Side-chain changes in a minibinder against an HTH iclR-type domain-containing protein

The target was an HTH iclR-type domain-containing protein.

Target sequence: MRKDKVQNLVKIVKCLKQSEEGWLWIREIARRTKLHHKTVSRLINTHLSMFVDIQKFEPFNVQMVRIKPGTDINGIFRFLSVMEKIGSEKK

Starting binder sequence: MTPFERRIDRMSESILAIDGSERMRRMFRQIKKNKLRKGYSEPATVAALRIIKDQVRIDKERREGGHHQ

Structure prediction before any mutation:
Amino acid sequence: MRKDKVQNLVKIVKCLKQSEEGWLWIREIARRTKLHHKTVSRLINTHLSMFVDIQKFEPFNVQMVRIKPGTDINGIFRFLSVMEKIGSEKK
Amino acid sequence: MTPFERRIDRMSESILAIDGSERMRRMFRQIKKNKLRKGYSEPATVAALRIIKDQVRIDKERREGGHHQ
């Protein structure tokens, strides 16, 4: 995993952590992290899906996200560090 | 009726007061129907409805911006 992608994932996880297990709208996460909302949605769904709850309100195209209750936040960061190392070793 | 269902009804009525279109009414019928089937979280639903209300209000203000009477 590229270093810039890992940095963006860290920003998203920190943003979700600061919400104290509250639900955040994808567009609000994007605003707080200064990322495009499509980038945030893609990164969450491809790399964080095992750590988060996602609820879509399909008629309104609203996605709400939170870190699963009881998740070890440091475990998320260790996972991302491992993924970054794997990407580096392939070069 | 549960307090959560009552709150959802109240919130949807406030949104429909802003945009009472048939499309909007169908959307709220779908949300209520999906509550039991999809296991929607109460906190997530309340937060989402607040967001939806704000977006509907902003859209109305944009349509009525300027010198509308």
């Amino acid at each position: 995993m590229r270093k810039d992608k890992v940095q963006n994932l860290v920003k998203i996880v920190k943003c979700l952590k600061q919400s104290e297990e509250g639900w955040l709208w994808i567009r609000e996460i994007a605003r707080r992290t200064k990322l495009h909302h499509k980038t945030v949605s893609r990164l969450i769904n491809t790399h964080l899906s095992m750590f988060v709850d996602i609820q879509k309100f399909e008629p309104f195209n609203v996605q709400m996200v939170r870190i699963k209750p009881g998740t070890d936040i440091n475990g998320i960061f260790r996972f991302l560090s491992v993924m970054e190392k794997i990407g580096s070793e392939k070069k | 009726m549960t307090p959560f269902e009552r709150r959802i009804d109240r919130m949807s009525e406030s949104i429909l007061a802003i945009d009472g279109s048939e499309r909007m009414r169908r959307m709220f019928r779908q949300i209520k129907k999906n509550k039991l089937r999809k296991g929607y979280s109460e906190p997530a639903t309340v937060a989402a409805l607040r967001i939806i209300k704000d977006q509907v209000r902003i859209d109305k203000e944009r349509r009525e911006g300027g010198h509308h009477q």

Binding was never measured, and all structures and outcomes described here were computed predictions.

The first step was Y40L. Compared with the starting design, the binder carrying it showed a loss of predicted affinity. Tyr40, in a binder loop, had rested against target Phe57 and hydrogen-bonded to the backbone of target Lys56. Leucine has neither the ring nor the hydroxyl, but the variant could not be placed reliably on the target, so the cause remained uncertain. The starting design stayed as the incumbent, the best design so far.

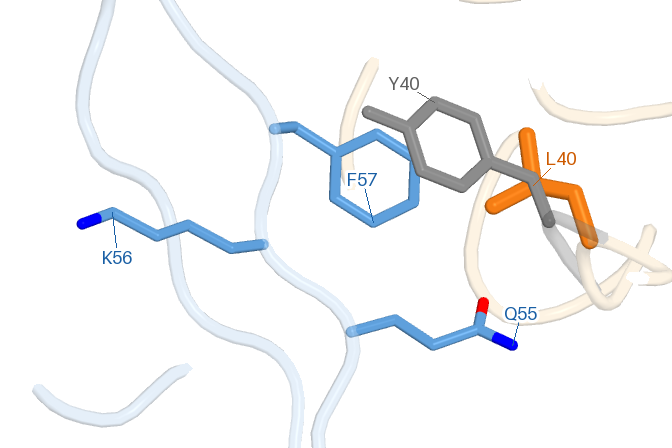
Y40L, with the old side chain in gray, the new one in orange, and target Gln55, Lys56 and Phe57 in blue. Dashes in these pictures mark polar contacts in a single prediction; the description keeps to bonds found in a majority of the models.

The next step was Q30V, and its predicted consequence for complex formation was a loss. Gln30, in the binder's second helix, had lain against target Pro59. No dependable bound structure emerged for the variant. Valine is shorter and less suited to helices than glutamine, so either lost reach or a less stable helix may have been responsible.

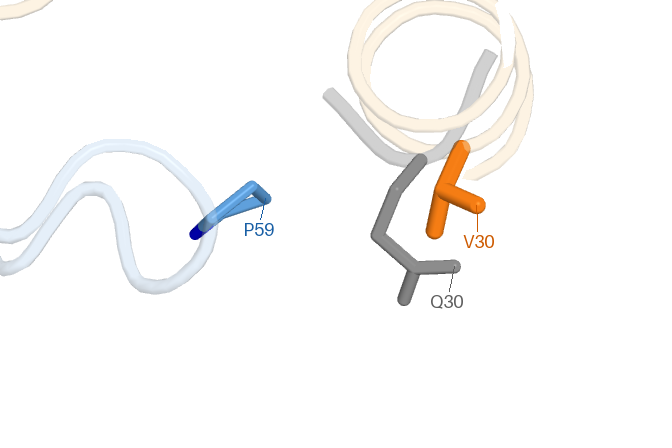
Q30V overlaid on the earlier design's pose, beside target Pro59.

With F28N/I31R, modelled binding deteriorated relative to the incumbent. Binder Phe28 and Ile31, both in the second helix, had pressed against target Phe60. An amide and a charged group are plausibly poor substitutes for hydrocarbon around that ring. The variant's placement was uncertain, however, and this step could not divide the blame between the mutations.

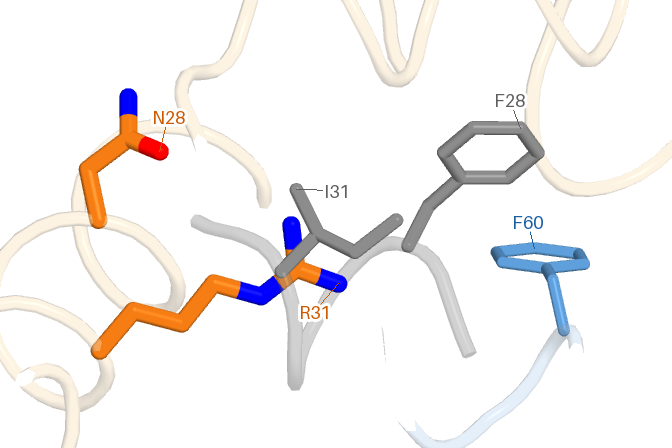
F28N/I31R overlaid on the earlier design's pose, beside target Phe60.

The binder with S41L/A48Y was a weaker predicted hit than the incumbent. Its loop residue Ser41 had touched target Trp23 and made a backbone hydrogen bond to target Gln55, while Ala48 in its third helix had sat against target Phe57 and Met64. Tyrosine may have been too bulky for the alanine's space, though the paired mutations and the lack of a reliable pose left that unresolved.

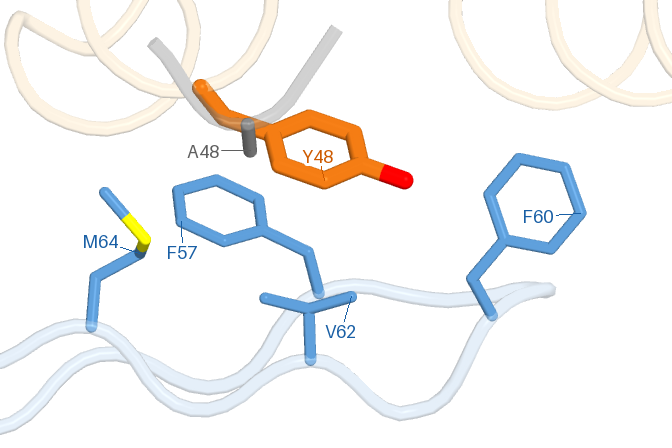
A48Y among target Phe57, Phe60, Val62 and Met64.

The prediction for I31F was that binding would be greatly improved. Binder Ile31 had contacted only target Phe60, whereas phenylalanine reached both Phe57 and Phe60. Elsewhere, binder Asn34 gained a hydrogen bond to the backbone of target Glu58, and binder Ala48 lost touch with target Met64. The larger, flat side chain probably filled the space between the target's rings and buried more nonpolar surface. This variant became the incumbent.

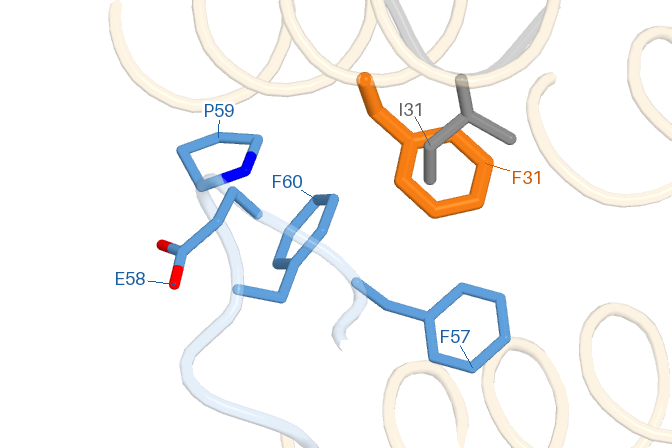
I31F with target Phe57, Glu58, Pro59 and Phe60.

In comparison to the new incumbent, the binder carrying Y40L/I51V showed a gain in predicted affinity. Binder Leu40 gave up the hydrogen bond to target Lys56 and lay against target Gln55 and Phe57. In the binder's third helix, Val51 kept the isoleucine's contact with target Trp25 but not with Met64. Binder Ala48 regained target Met64, while binder Met24, Asn34 and Ser41 parted from target Phe60, Glu58 and Trp23, respectively.

Both mutations were carried forward. Y40L alone had fared worse in the starting design, so its effect may have depended on binder Phe31, or I51V may have outweighed a cost. Neither mutation could be credited separately.

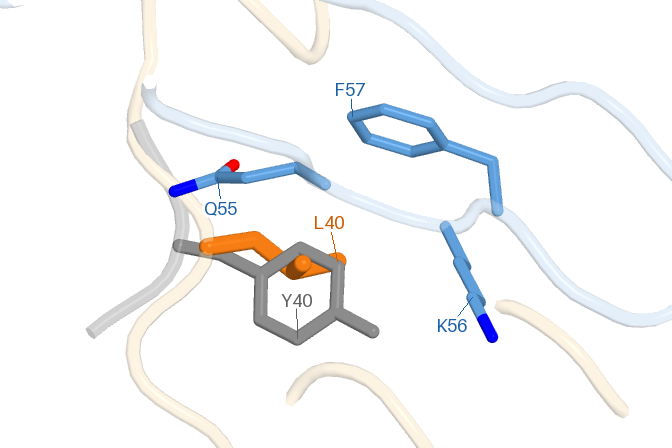
Y40L beside target Gln55, Lys56 and Phe57.

F28L made essentially no difference to predicted complex formation, and the incumbent stayed. Leucine met target Phe60 as the phenylalanine had. Binder Met24 and Asn34 recovered their contacts with target Phe60 and Glu58, and target Val62 touched binder Val51 instead of Ile52. An aromatic ring appeared unnecessary at binder position 28 when another hydrophobic side chain took its place.

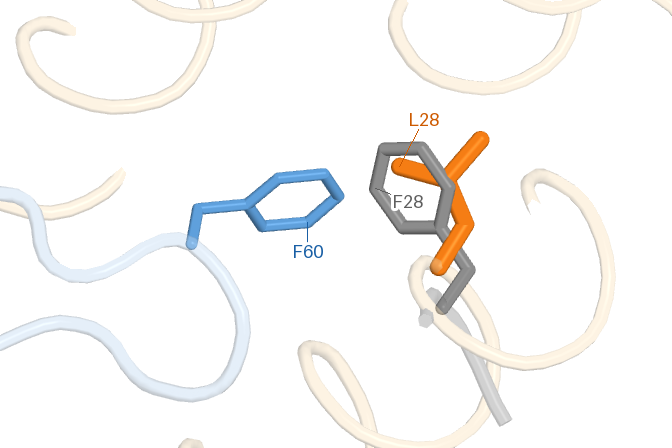
F28L next to target Phe60.

With Q55S, computed binding persisted about unchanged. The binder's own Gln55, in the third helix, had leaned on target Trp25, and the shorter serine only grazed that ring. The glutamine's contact therefore seemed to contribute little. The mutation was not kept.

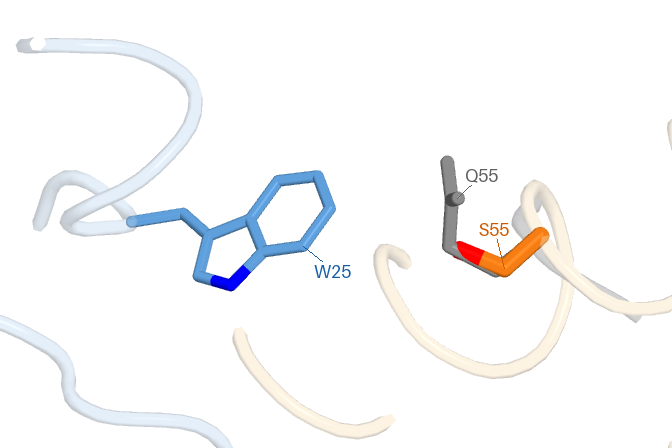
Binder mutation Q55S next to target Trp25.

The binder with L40N was a predicted hit comparable to the incumbent. Asparagine stayed against target Gln55 and Phe57 and restored the hydrogen bond to the backbone of target Lys56. Binder Met24 and Asn34 again reached target Phe60 and Glu58. Polar groups must shed water to pair with each other, which may explain why the added hydrogen bonds brought no net benefit. The incumbent kept Leu40.

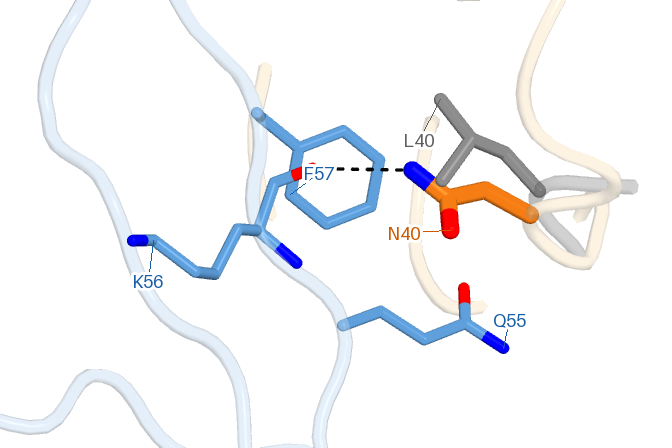
L40N with target Gln55, Lys56 and Phe57.

L40R was expected to leave binding largely untouched. Arginine contacted target Phe57 and bonded to the backbone of target Lys56, but lacked the leucine's contact with target Gln55. Binder Met24 and Ser41 regained target Phe60 and Trp23, and target Val62 switched from binder Ile52 to Val51. In this background the loop position seemed tolerant of quite different side chains, all of which reached target Phe57. The incumbent was retained.

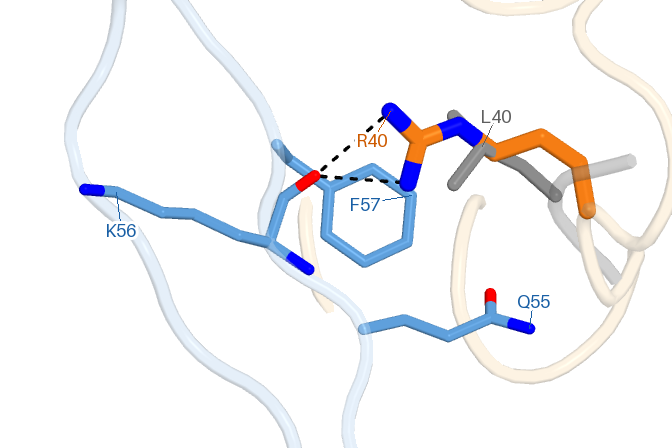
L40R with target Gln55, Lys56 and Phe57.

Compared with the incumbent, the binder carrying T45H showed a loss of predicted affinity. Thr45, in the binder's third helix, had touched target Phe57, and histidine did too, while binder Met24 and Asn34 picked up target Phe60 and Glu58. These contacts did not explain the loss. One possibility was that a larger polar ring sat less comfortably beside the target's phenylalanine.

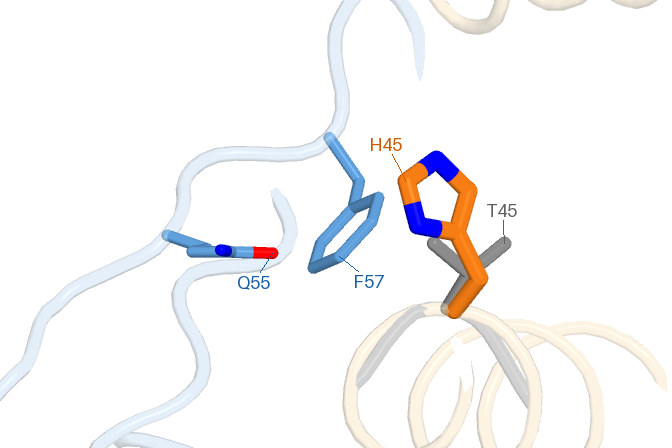
T45H near target Gln55 and Phe57.

For F28N alone, the computed consequence for complex formation was a large loss. Binder Phe28 had rested on target Phe60, which asparagine hardly reached, and renewed contacts from binder Met24 and Asn34 to target Phe60 and Glu58 did not compensate. Since leucine had been tolerated, the likely problem was a polar amide in a hydrophobic cluster, perhaps compounded by asparagine's low preference for helices.

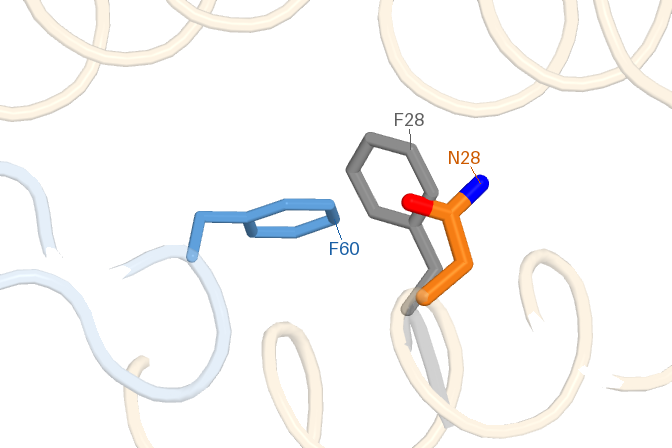
F28N next to target Phe60.

With S41F, modelled binding deteriorated relative to the incumbent. Phenylalanine in the binder's loop settled against target Trp23, but the backbone hydrogen bond that the serine had made to target Gln55 disappeared. The bulky ring may have shifted the loop, an example of how a side chain can disturb a bond made by the main chain.

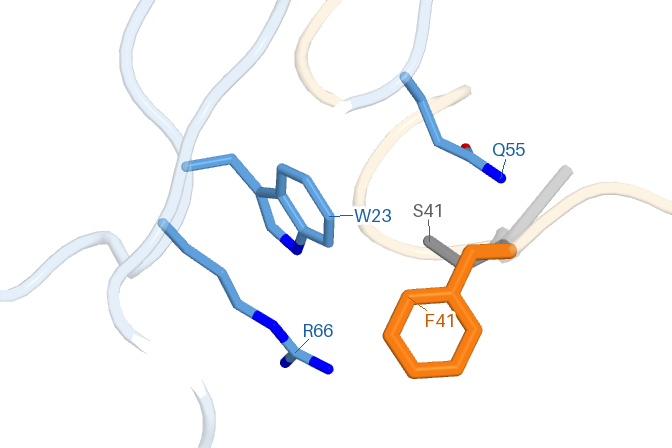
S41F among target Trp23, Gln55 and Arg66.

The binder with K35V was a stronger predicted hit than the incumbent. Lys35, in the binder's second helix, had made no lasting contact with the target, whereas valine lay against target Phe57. Binder Met24 also regained target Phe60, and binder Ile52 lost target Val62. Replacing a flexible, charged side chain with a compact, nonpolar one probably extended the hydrophobic cover over target Phe57. K35V was carried forward.

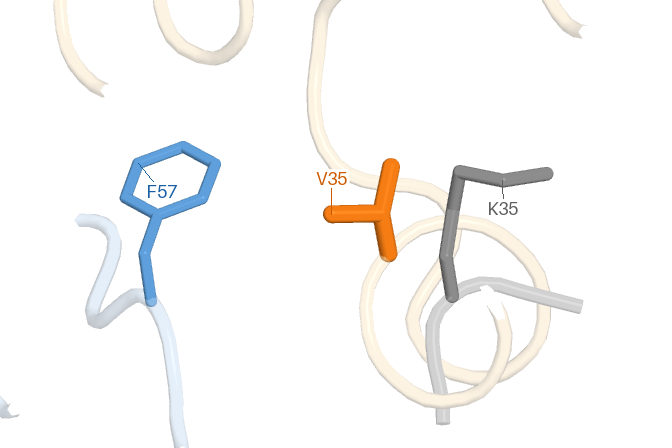
K35V next to target Phe57.

The prediction for S41L/I52M was that binding would stay much the same. Binder Leu41 touched target Trp23 and Gln55 and, unlike phenylalanine, preserved the backbone hydrogen bond. Met52, in the binder's third helix, met target Phe60 as isoleucine had. Binder Lys38 formed a salt bridge with target Glu58, while binder Met24 left target Phe60. The mutations could have been individually neutral or could have offset each other, and neither was kept.

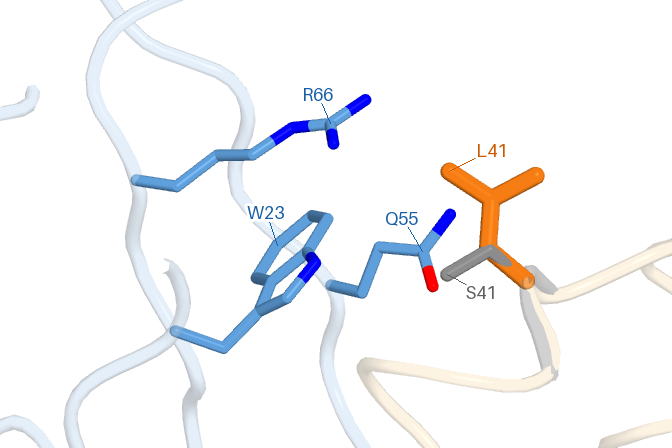
S41L among target Trp23, Gln55 and Arg66.

In comparison to the incumbent, the binder carrying F28V showed no appreciable change in predicted affinity, and it was not adopted. Valine only brushed target Phe60, where phenylalanine had made full contact. Asparagine had withdrawn similarly and fared far worse, suggesting that nonpolar character mattered more here than reach. That comparison was imperfect, because the binder had since acquired Val35.

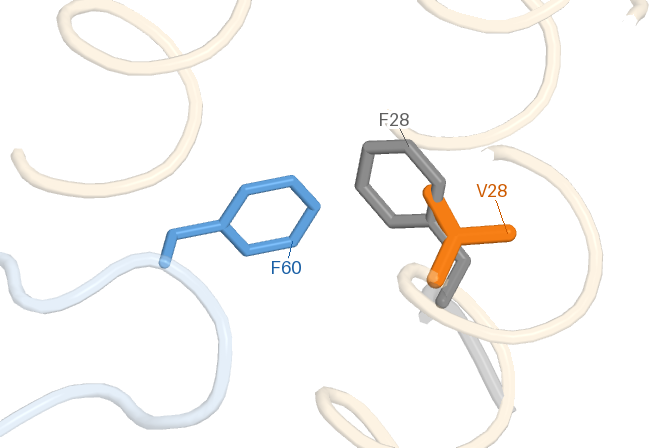
F28V next to target Phe60.

M27R made no real difference to computed complex formation, leaving the incumbent in place. Met27, in the binder's second helix, had lain along target Pro59 and Phe60, and arginine did the same. Its hydrocarbon stem probably stood in for methionine, with the charged tip free to face water.

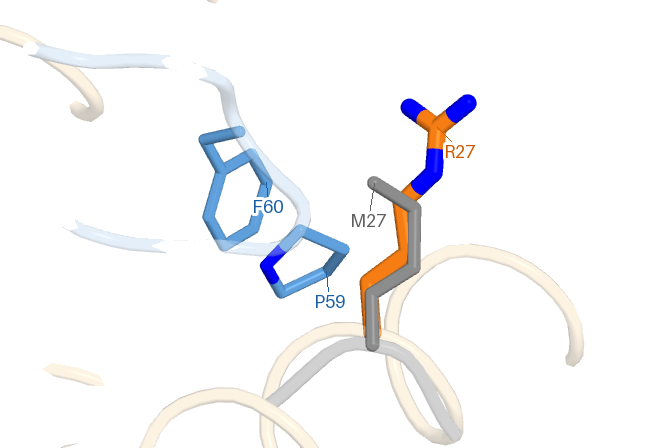
M27R beside target Pro59 and Phe60.

The highest-ranked design in the series carried I31F/K35V/Y40L/I51V. It had a confidently modelled interface and was predicted to bind far better than the starting design.

Final binder sequence: MTPFERRIDRMSESILAIDGSERMRRMFRQFKKNVLRKGLSEPATVAALRVIKDQVRIDKERREGGHHQ

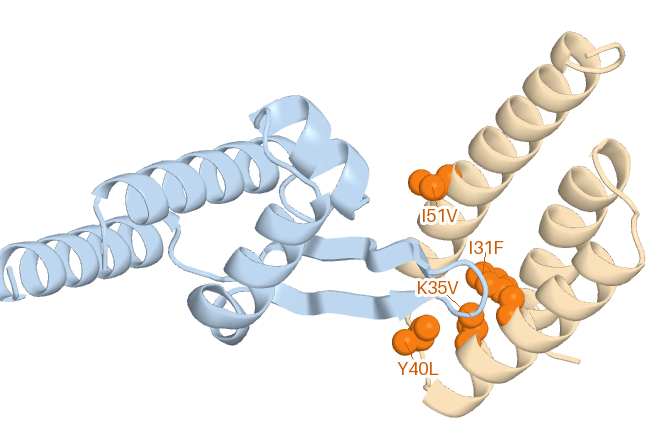
The whole final complex, with the target in pale blue, the binder in pale orange, and side chains that differ from the start as orange spheres.

The predictions favored a binder that surrounded target Phe57, on a strand, and Phe60, in a loop, with nonpolar side chains. The clearest gains came from phenylalanine at binder position 31, spanning both rings, and valine at position 35, against target Phe57. Binder position 28 needed a hydrophobic residue, though not necessarily an aromatic one. Binder Met24 and Ile52 added cover for target Phe60, while the small Ala44, Thr45 and Ala48 lined target Phe57. Binder Leu40 and Val51 were favored as a pair, the latter meeting target Trp25 and Val62.

In the improved binders, the predictions tolerated arginine at position 27, asparagine or arginine at 40, and serine at 55, and extra polar bonds did not reliably help. They favored keeping binder Gln30 and the backbone hydrogen bond from binder position 41 to target Gln55. The binder substitutions they argued against were asparagine at 28, phenylalanine at 41 and histidine at 45, and, on the weaker evidence of paired mutations, arginine at 31 and tyrosine at 48.